User: The target is a DUF4189 domain-containing protein from Alphaproteobacteria.

Target sequence: MVLFVLGAGMGAWSQPAPAQQRWAAIDPNSEGSSPVVWGATEEEARQRAVEACKRLSKTCANGPASTNDMKEVFAVMCCTQPRPGCAISAAASRRDALKNVQEMFADAGYKDCSARHYMSAATGKRQ

Starting minibinder: MFEFIEKDGKIYARLTLKDGRVIQPSYSKEDDSIEMPLDAEADEEYKEKAPELLRALNEYVERRR

Model: Every structure and outcome here is a computer prediction, with no laboratory measurement behind it.

User: The first candidate changes the binder by I34V and A40L. Strand residue I34 lies against the target's R83 and pairs backbones with its P84 and C86, while loop residue A40 touches its A90. What happens?

Model: Predicted binding is reduced. V34 keeps the same contacts, but L40 leaves the target's A90 and only grazes S89, so leucine may fit poorly there.

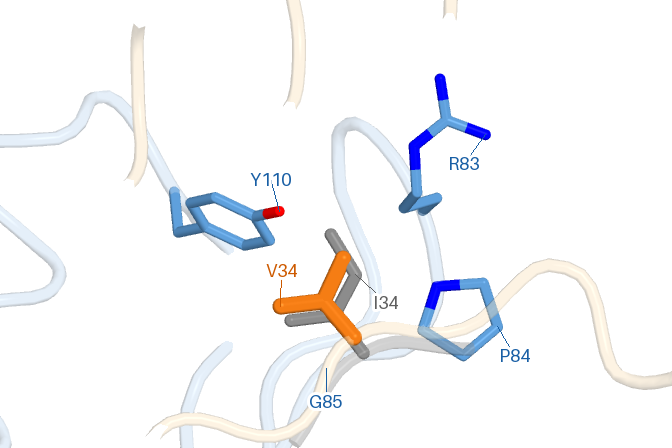
I34V beside the target's R83, P84, G85 and Y110, with the old side chain gray, the new one orange and target residues blue. The close-ups each come from a single predicted structure, whose polar contacts are dashed; only those that persist from model to model count as bonds in the text.

User: What about I34L alone, in that same paired strand?

Model: It is far less likely to bind, by the model, and has no reliable placement on the target. Leucine lacks isoleucine's branch next to the backbone, a shape that favors strands and may matter here.

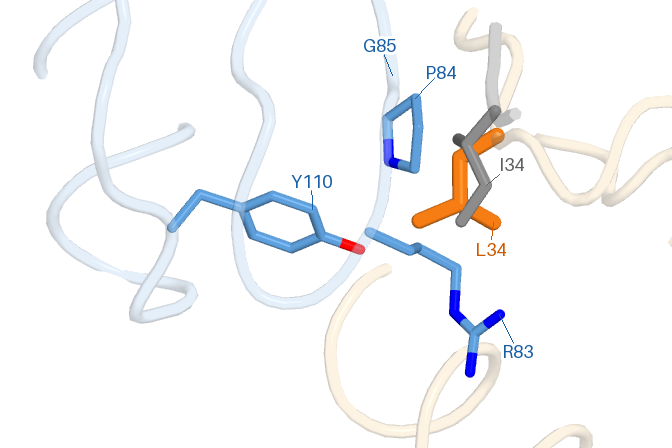
I34L with the target's R83, P84, G85 and Y110.

User: V61 in the binder's helix just brushes the target's R83. How does V61T fare?

Model: It comes out far behind in the prediction, without a dependable bound structure. So faint a contact doesn't explain the loss.

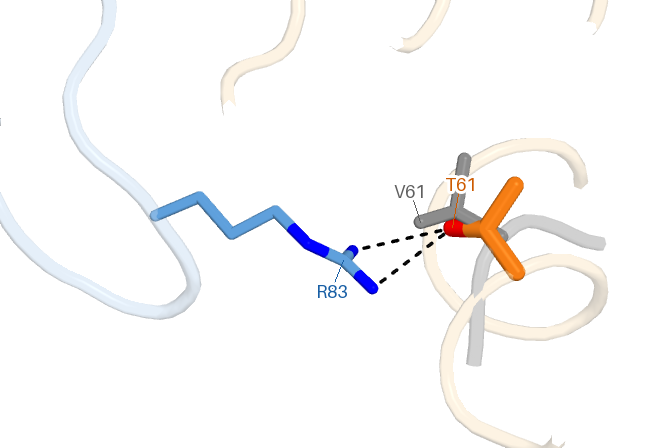
V61T near the target's R83.

User: Suppose I34G and A40S replace the side chains touching the target's R83 and A90?

Model: They are expected to hurt greatly. S40 gains a hydrogen bond to the target's S66 backbone. G34 still pairs but loses the packing on R83, and its flexibility may loosen the strand.

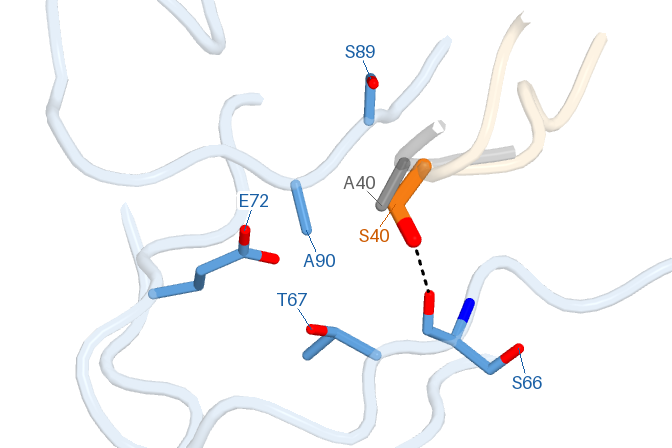
A40S among the target's S66, T67, E72, S89 and A90.

User: The binder's K10 and R55 hydrogen-bond to the target backbone at C60 and D107, respectively. What do K10G and R55D do?

Model: Predicted binding falls sharply, and no trustworthy complex emerges. Neither replacement can reach out to donate those bonds, and D55 may repel the target's D107, though either change could be responsible.

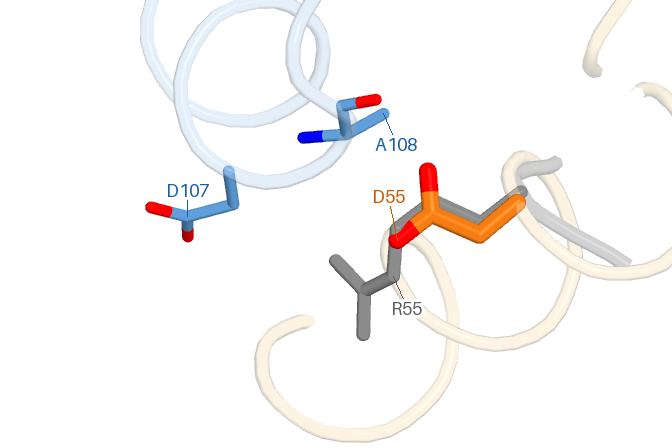
R55D, laid onto the earlier design's pose, near the target's D107 and A108.

User: And E30R with I34F? The binder's E30 is a loop residue with no lasting contact, and I34 rests on the target's R83.

Model: This candidate is much less likely to bind, by the model, which cannot place it with confidence. The ring may be too bulky at 34, but the charge reversal could also contribute.

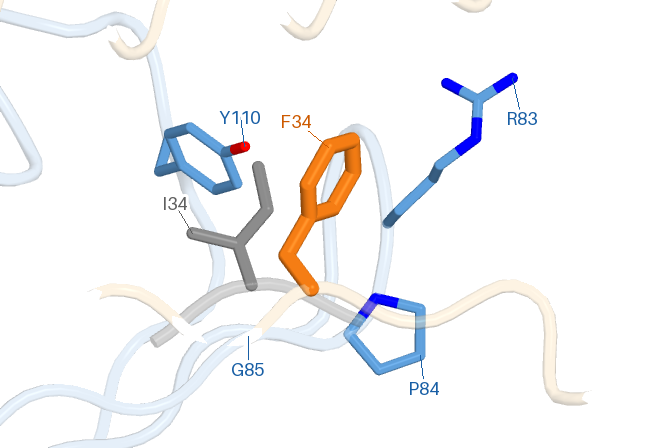
I34F with the target's R83, P84, G85 and Y110.

User: How about I34V with A40H, again at the contacts with the target's R83 and A90?

Model: It is predicted to bind much more tightly and becomes the current lead. V34 adds the target's G85 and Y110, while H40 lies against W23, S66 and T67 and hydrogen-bonds to the S66 backbone. Only position 40 differs from the first candidate, suggesting that a polar ring suits this patch better than leucine.

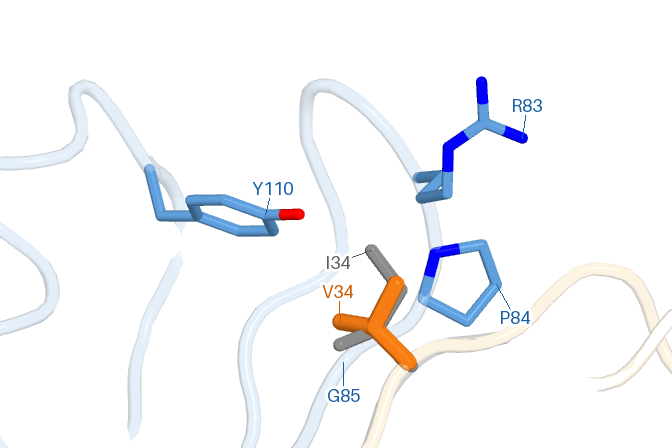
I34V with the target's R83, P84, G85 and Y110.

User: On that lead, loop residue D39 sits near the target's like-charged E42, and helix residue A50 grazes its M104. What about D39E with A50M?

Model: The pair comes out far behind in the prediction. E39 forms a salt bridge with the target's R46, though still near E42, and M50 packs against M104. The binder's Y12 loses its hold on the target's N62, so the longer side chains may disturb the fit elsewhere.

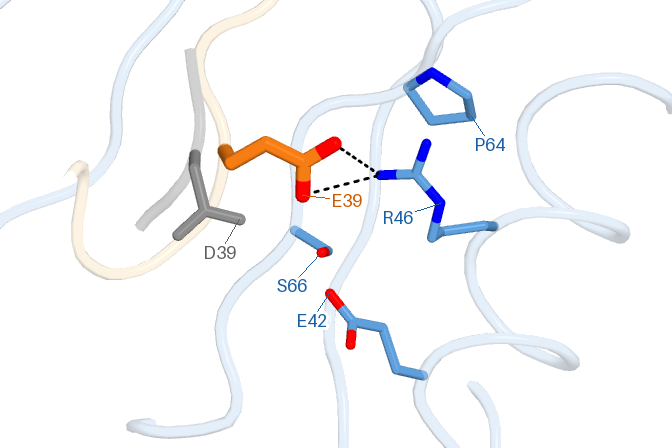
D39E among the target's E42, R46, P64 and S66.

User: Next are D32V and M36V in the pairing strand. D32 makes a salt bridge with the target's R83, and M36 touches its A87 and M104 while pairing with C86 and I88.

Model: Predicted binding is greatly reduced. The binder shifts, the salt bridge disappears, and V36 retains only M104. Losing both a charge pair and backbone pairing probably unseats the strand.

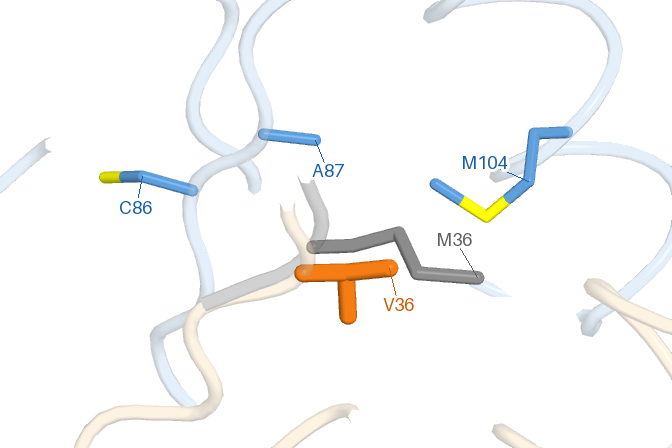
M36V with the target's C86, A87 and M104.

User: E30 now touches the target's K58, and E35 its P28, N29 and A61. What if they are shortened by E30D and E35S?

Model: Predicted binding is essentially unchanged, and the current lead stays. Both new side chains only skim the target, so the original contacts seem dispensable.

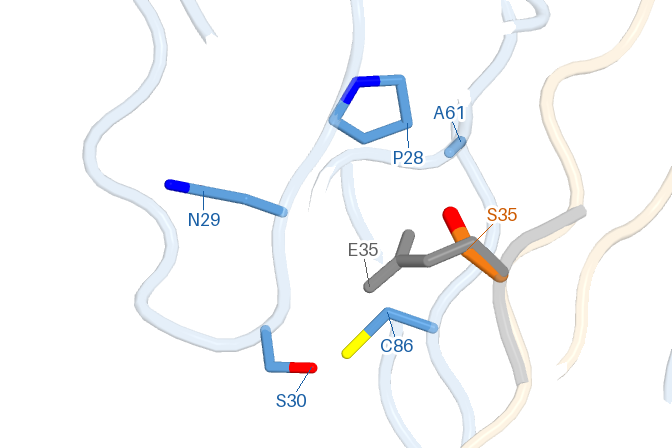
E35S among the target's P28, N29, S30, A61 and C86.

User: Strand residue P37 nestles against the target's P28, G63, P64 and A65. What does P37A do?

Model: It is more likely to bind, by the model, and becomes the current lead. A37 keeps all those contacts except G63. Removing proline's rigid ring may let the strand settle more naturally.

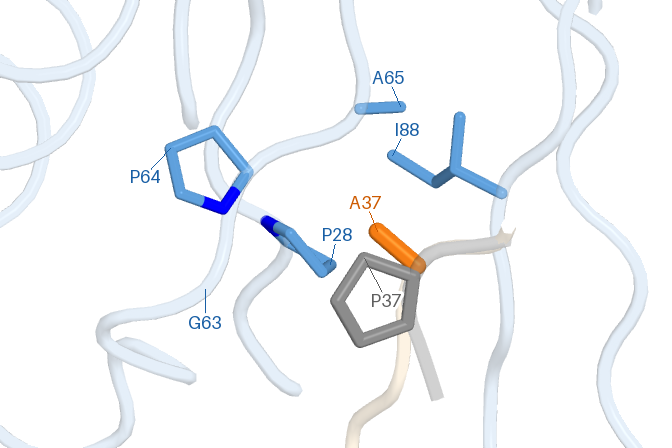
P37A with the target's P28, G63, P64, A65 and I88.

User: What about M36S with H40A? M36 rests on the target's M104, and H40 on its W23, S66 and T67.

Model: They are predicted to make binding weaker. Backbone pairing survives, but S36 no longer reaches M104 and A40 returns to the target's A90. The lost packing at either site could account for it.

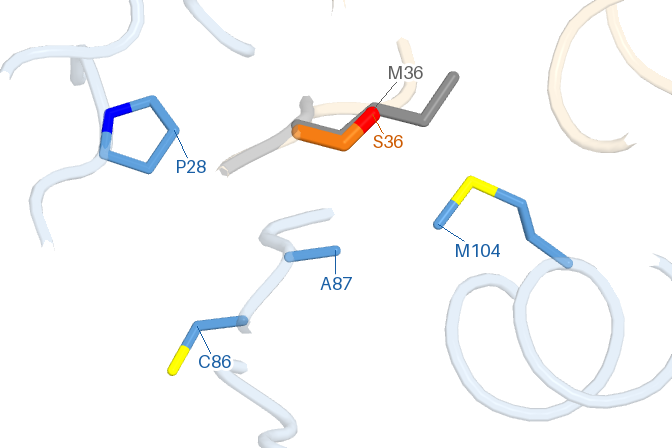
M36S with the target's P28, C86, A87 and M104.

User: And M36F with A50V, where M36 presses on the target's M104 and A50 hardly meets it?

Model: Predicted binding is improved, and both changes enter the current lead. F36 contacts the target's A87, M104 and F105, and V50 packs against M104. Together they probably cover this hydrophobic patch more fully.

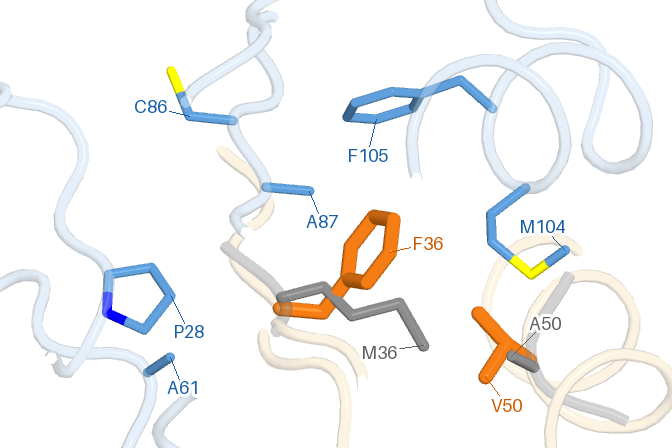
M36F and A50V with the target's P28, A61, C86, A87, M104 and F105.

User: In the binder's helix, L54 touches the target's A108 and E62 forms a salt bridge with its R83. How do L54Q and E62M fare?

Model: They are expected to hurt badly. Q54 keeps A108 and hydrogen-bonds to the target's Y110, but M62 cannot form the salt bridge. That loss, or a polar group beside the hydrophobic patch, may be the cost.

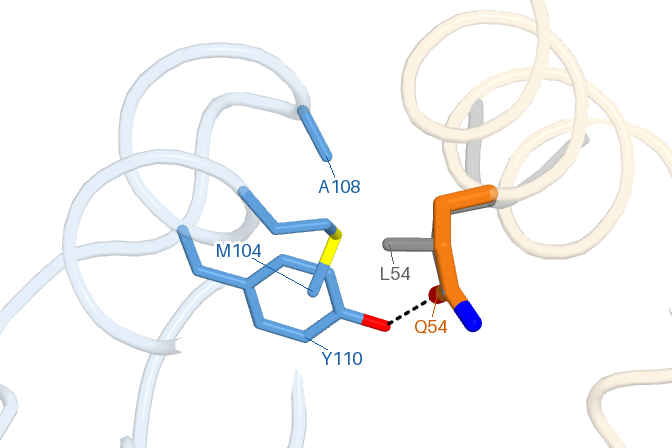
L54Q with the target's M104, A108 and Y110.

User: Consider K10F with F36I. K10 bonds to the target's C60 backbone, and F36 covers its A87, M104 and F105.

Model: This candidate is predicted to bind far more weakly. F10 loses the hydrogen bond, and I36 packs only on A87, apparently too short to reach the target's helix.

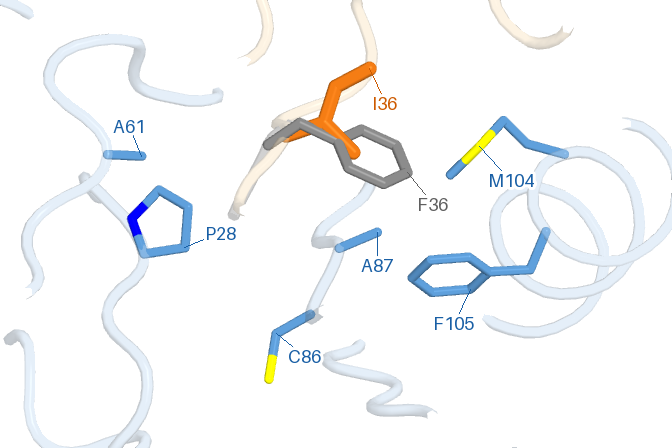
F36I with the target's P28, A61, C86, A87, M104 and F105.

User: What if F36I is paired instead with D39N, at the aspartate near the target's E42?

Model: It also comes out far behind in the prediction. N39 removes the like charge and hydrogen-bonds to the target's R46 and S66 backbone, but I36 again misses M104 and F105. That shared loss casts suspicion on F36I, although it never appears alone.

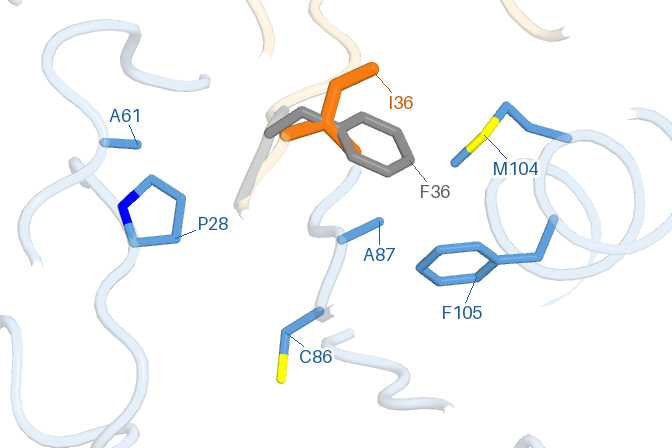
F36I, from the candidate with D39N, beside the target's P28, A61, C86, A87, M104 and F105.

User: Helix residue E48 has no stable contact, while P51 lies against the target's M104, D107 and A108. What about E48K with P51G?

Model: By the model, binding becomes less likely. K48 makes no steady contact either, and G51 only brushes M104 and D107, so the missing proline ring is a plausible cause.

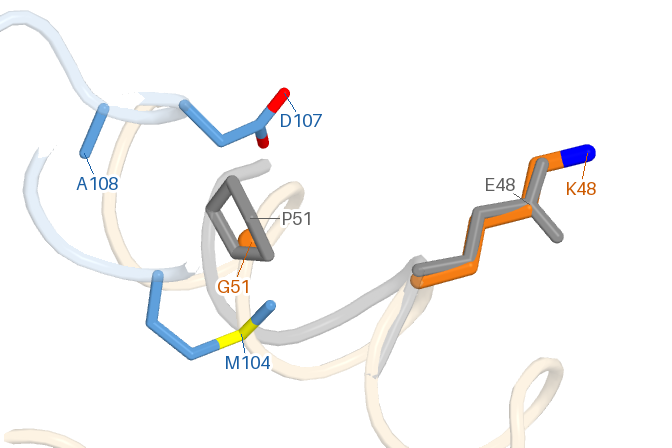
P51G and E48K with the target's M104, D107 and A108.

User: How do L38R and R55N fare? Loop residue L38 pairs with the target's I88 and touches its S89, N100, V101 and M104, while R55 bonds to its D107 backbone.

Model: Predicted binding drops steeply. R38 loses V101 and brings charge to a largely nonpolar site, and N55 loses the hydrogen bond. Either could be costly.

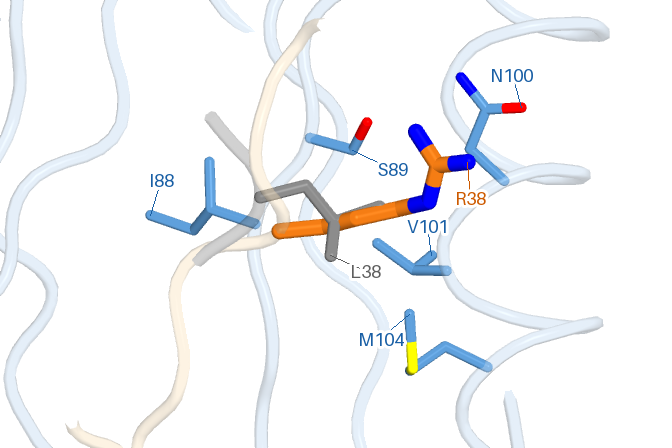
L38R among the target's I88, S89, N100, V101 and M104.

User: V50 packs against the target's M104. What does V50A do alone?

Model: It is expected to hurt. A50 has no steady contact, and the binder's F36 slips off the target's A87 and F105. Valine thus seems to contribute in its own right, perhaps also by supporting the ring.

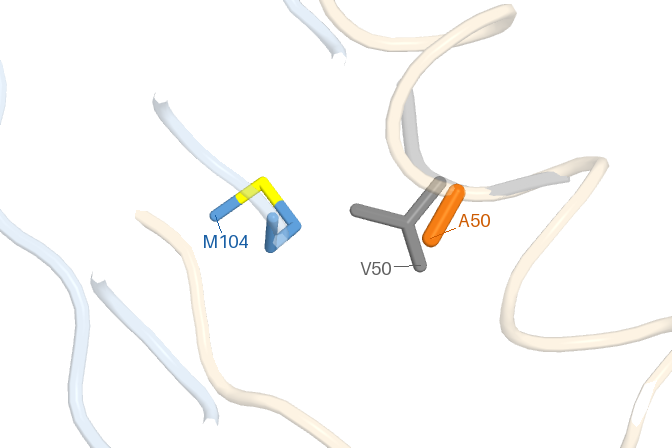
V50A near the target's M104.

User: Which design is best overall, and what does this target want?

Model: The best carries I34V, M36F, P37A, A40H and A50V, and is predicted to bind much more tightly than the start.

Final sequence: MFEFIEKDGKIYARLTLKDGRVIQPSYSKEDDSVEFALDHEADEEYKEKVPELLRALNEYVERRR

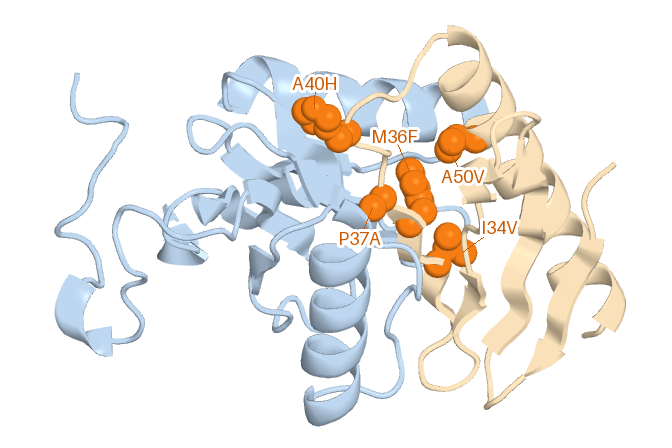
The whole final complex, with the target pale blue, the binder pale orange and side chains that differ from the start as orange spheres.

The predictions favor a binder strand that pairs with the target's P84, C86 and I88, with valine or isoleucine at 34 and alanine over proline at 37. They favor hydrophobic cover around the target's M104 from the binder's F36, L38, V50, P51 and L54, and histidine at 40 against the target's W23. The binder's D32 and E62 salt bridges to R83, and its K10 and R55 bonds to the target backbone, appear worth keeping, though none is changed alone.

The predictions disfavor leucine at 34 and threonine at 61. With less certainty, because the changes come in pairs, they also disfavor glycine or phenylalanine at 34, short side chains at 36, and polar ones at 38 or 54.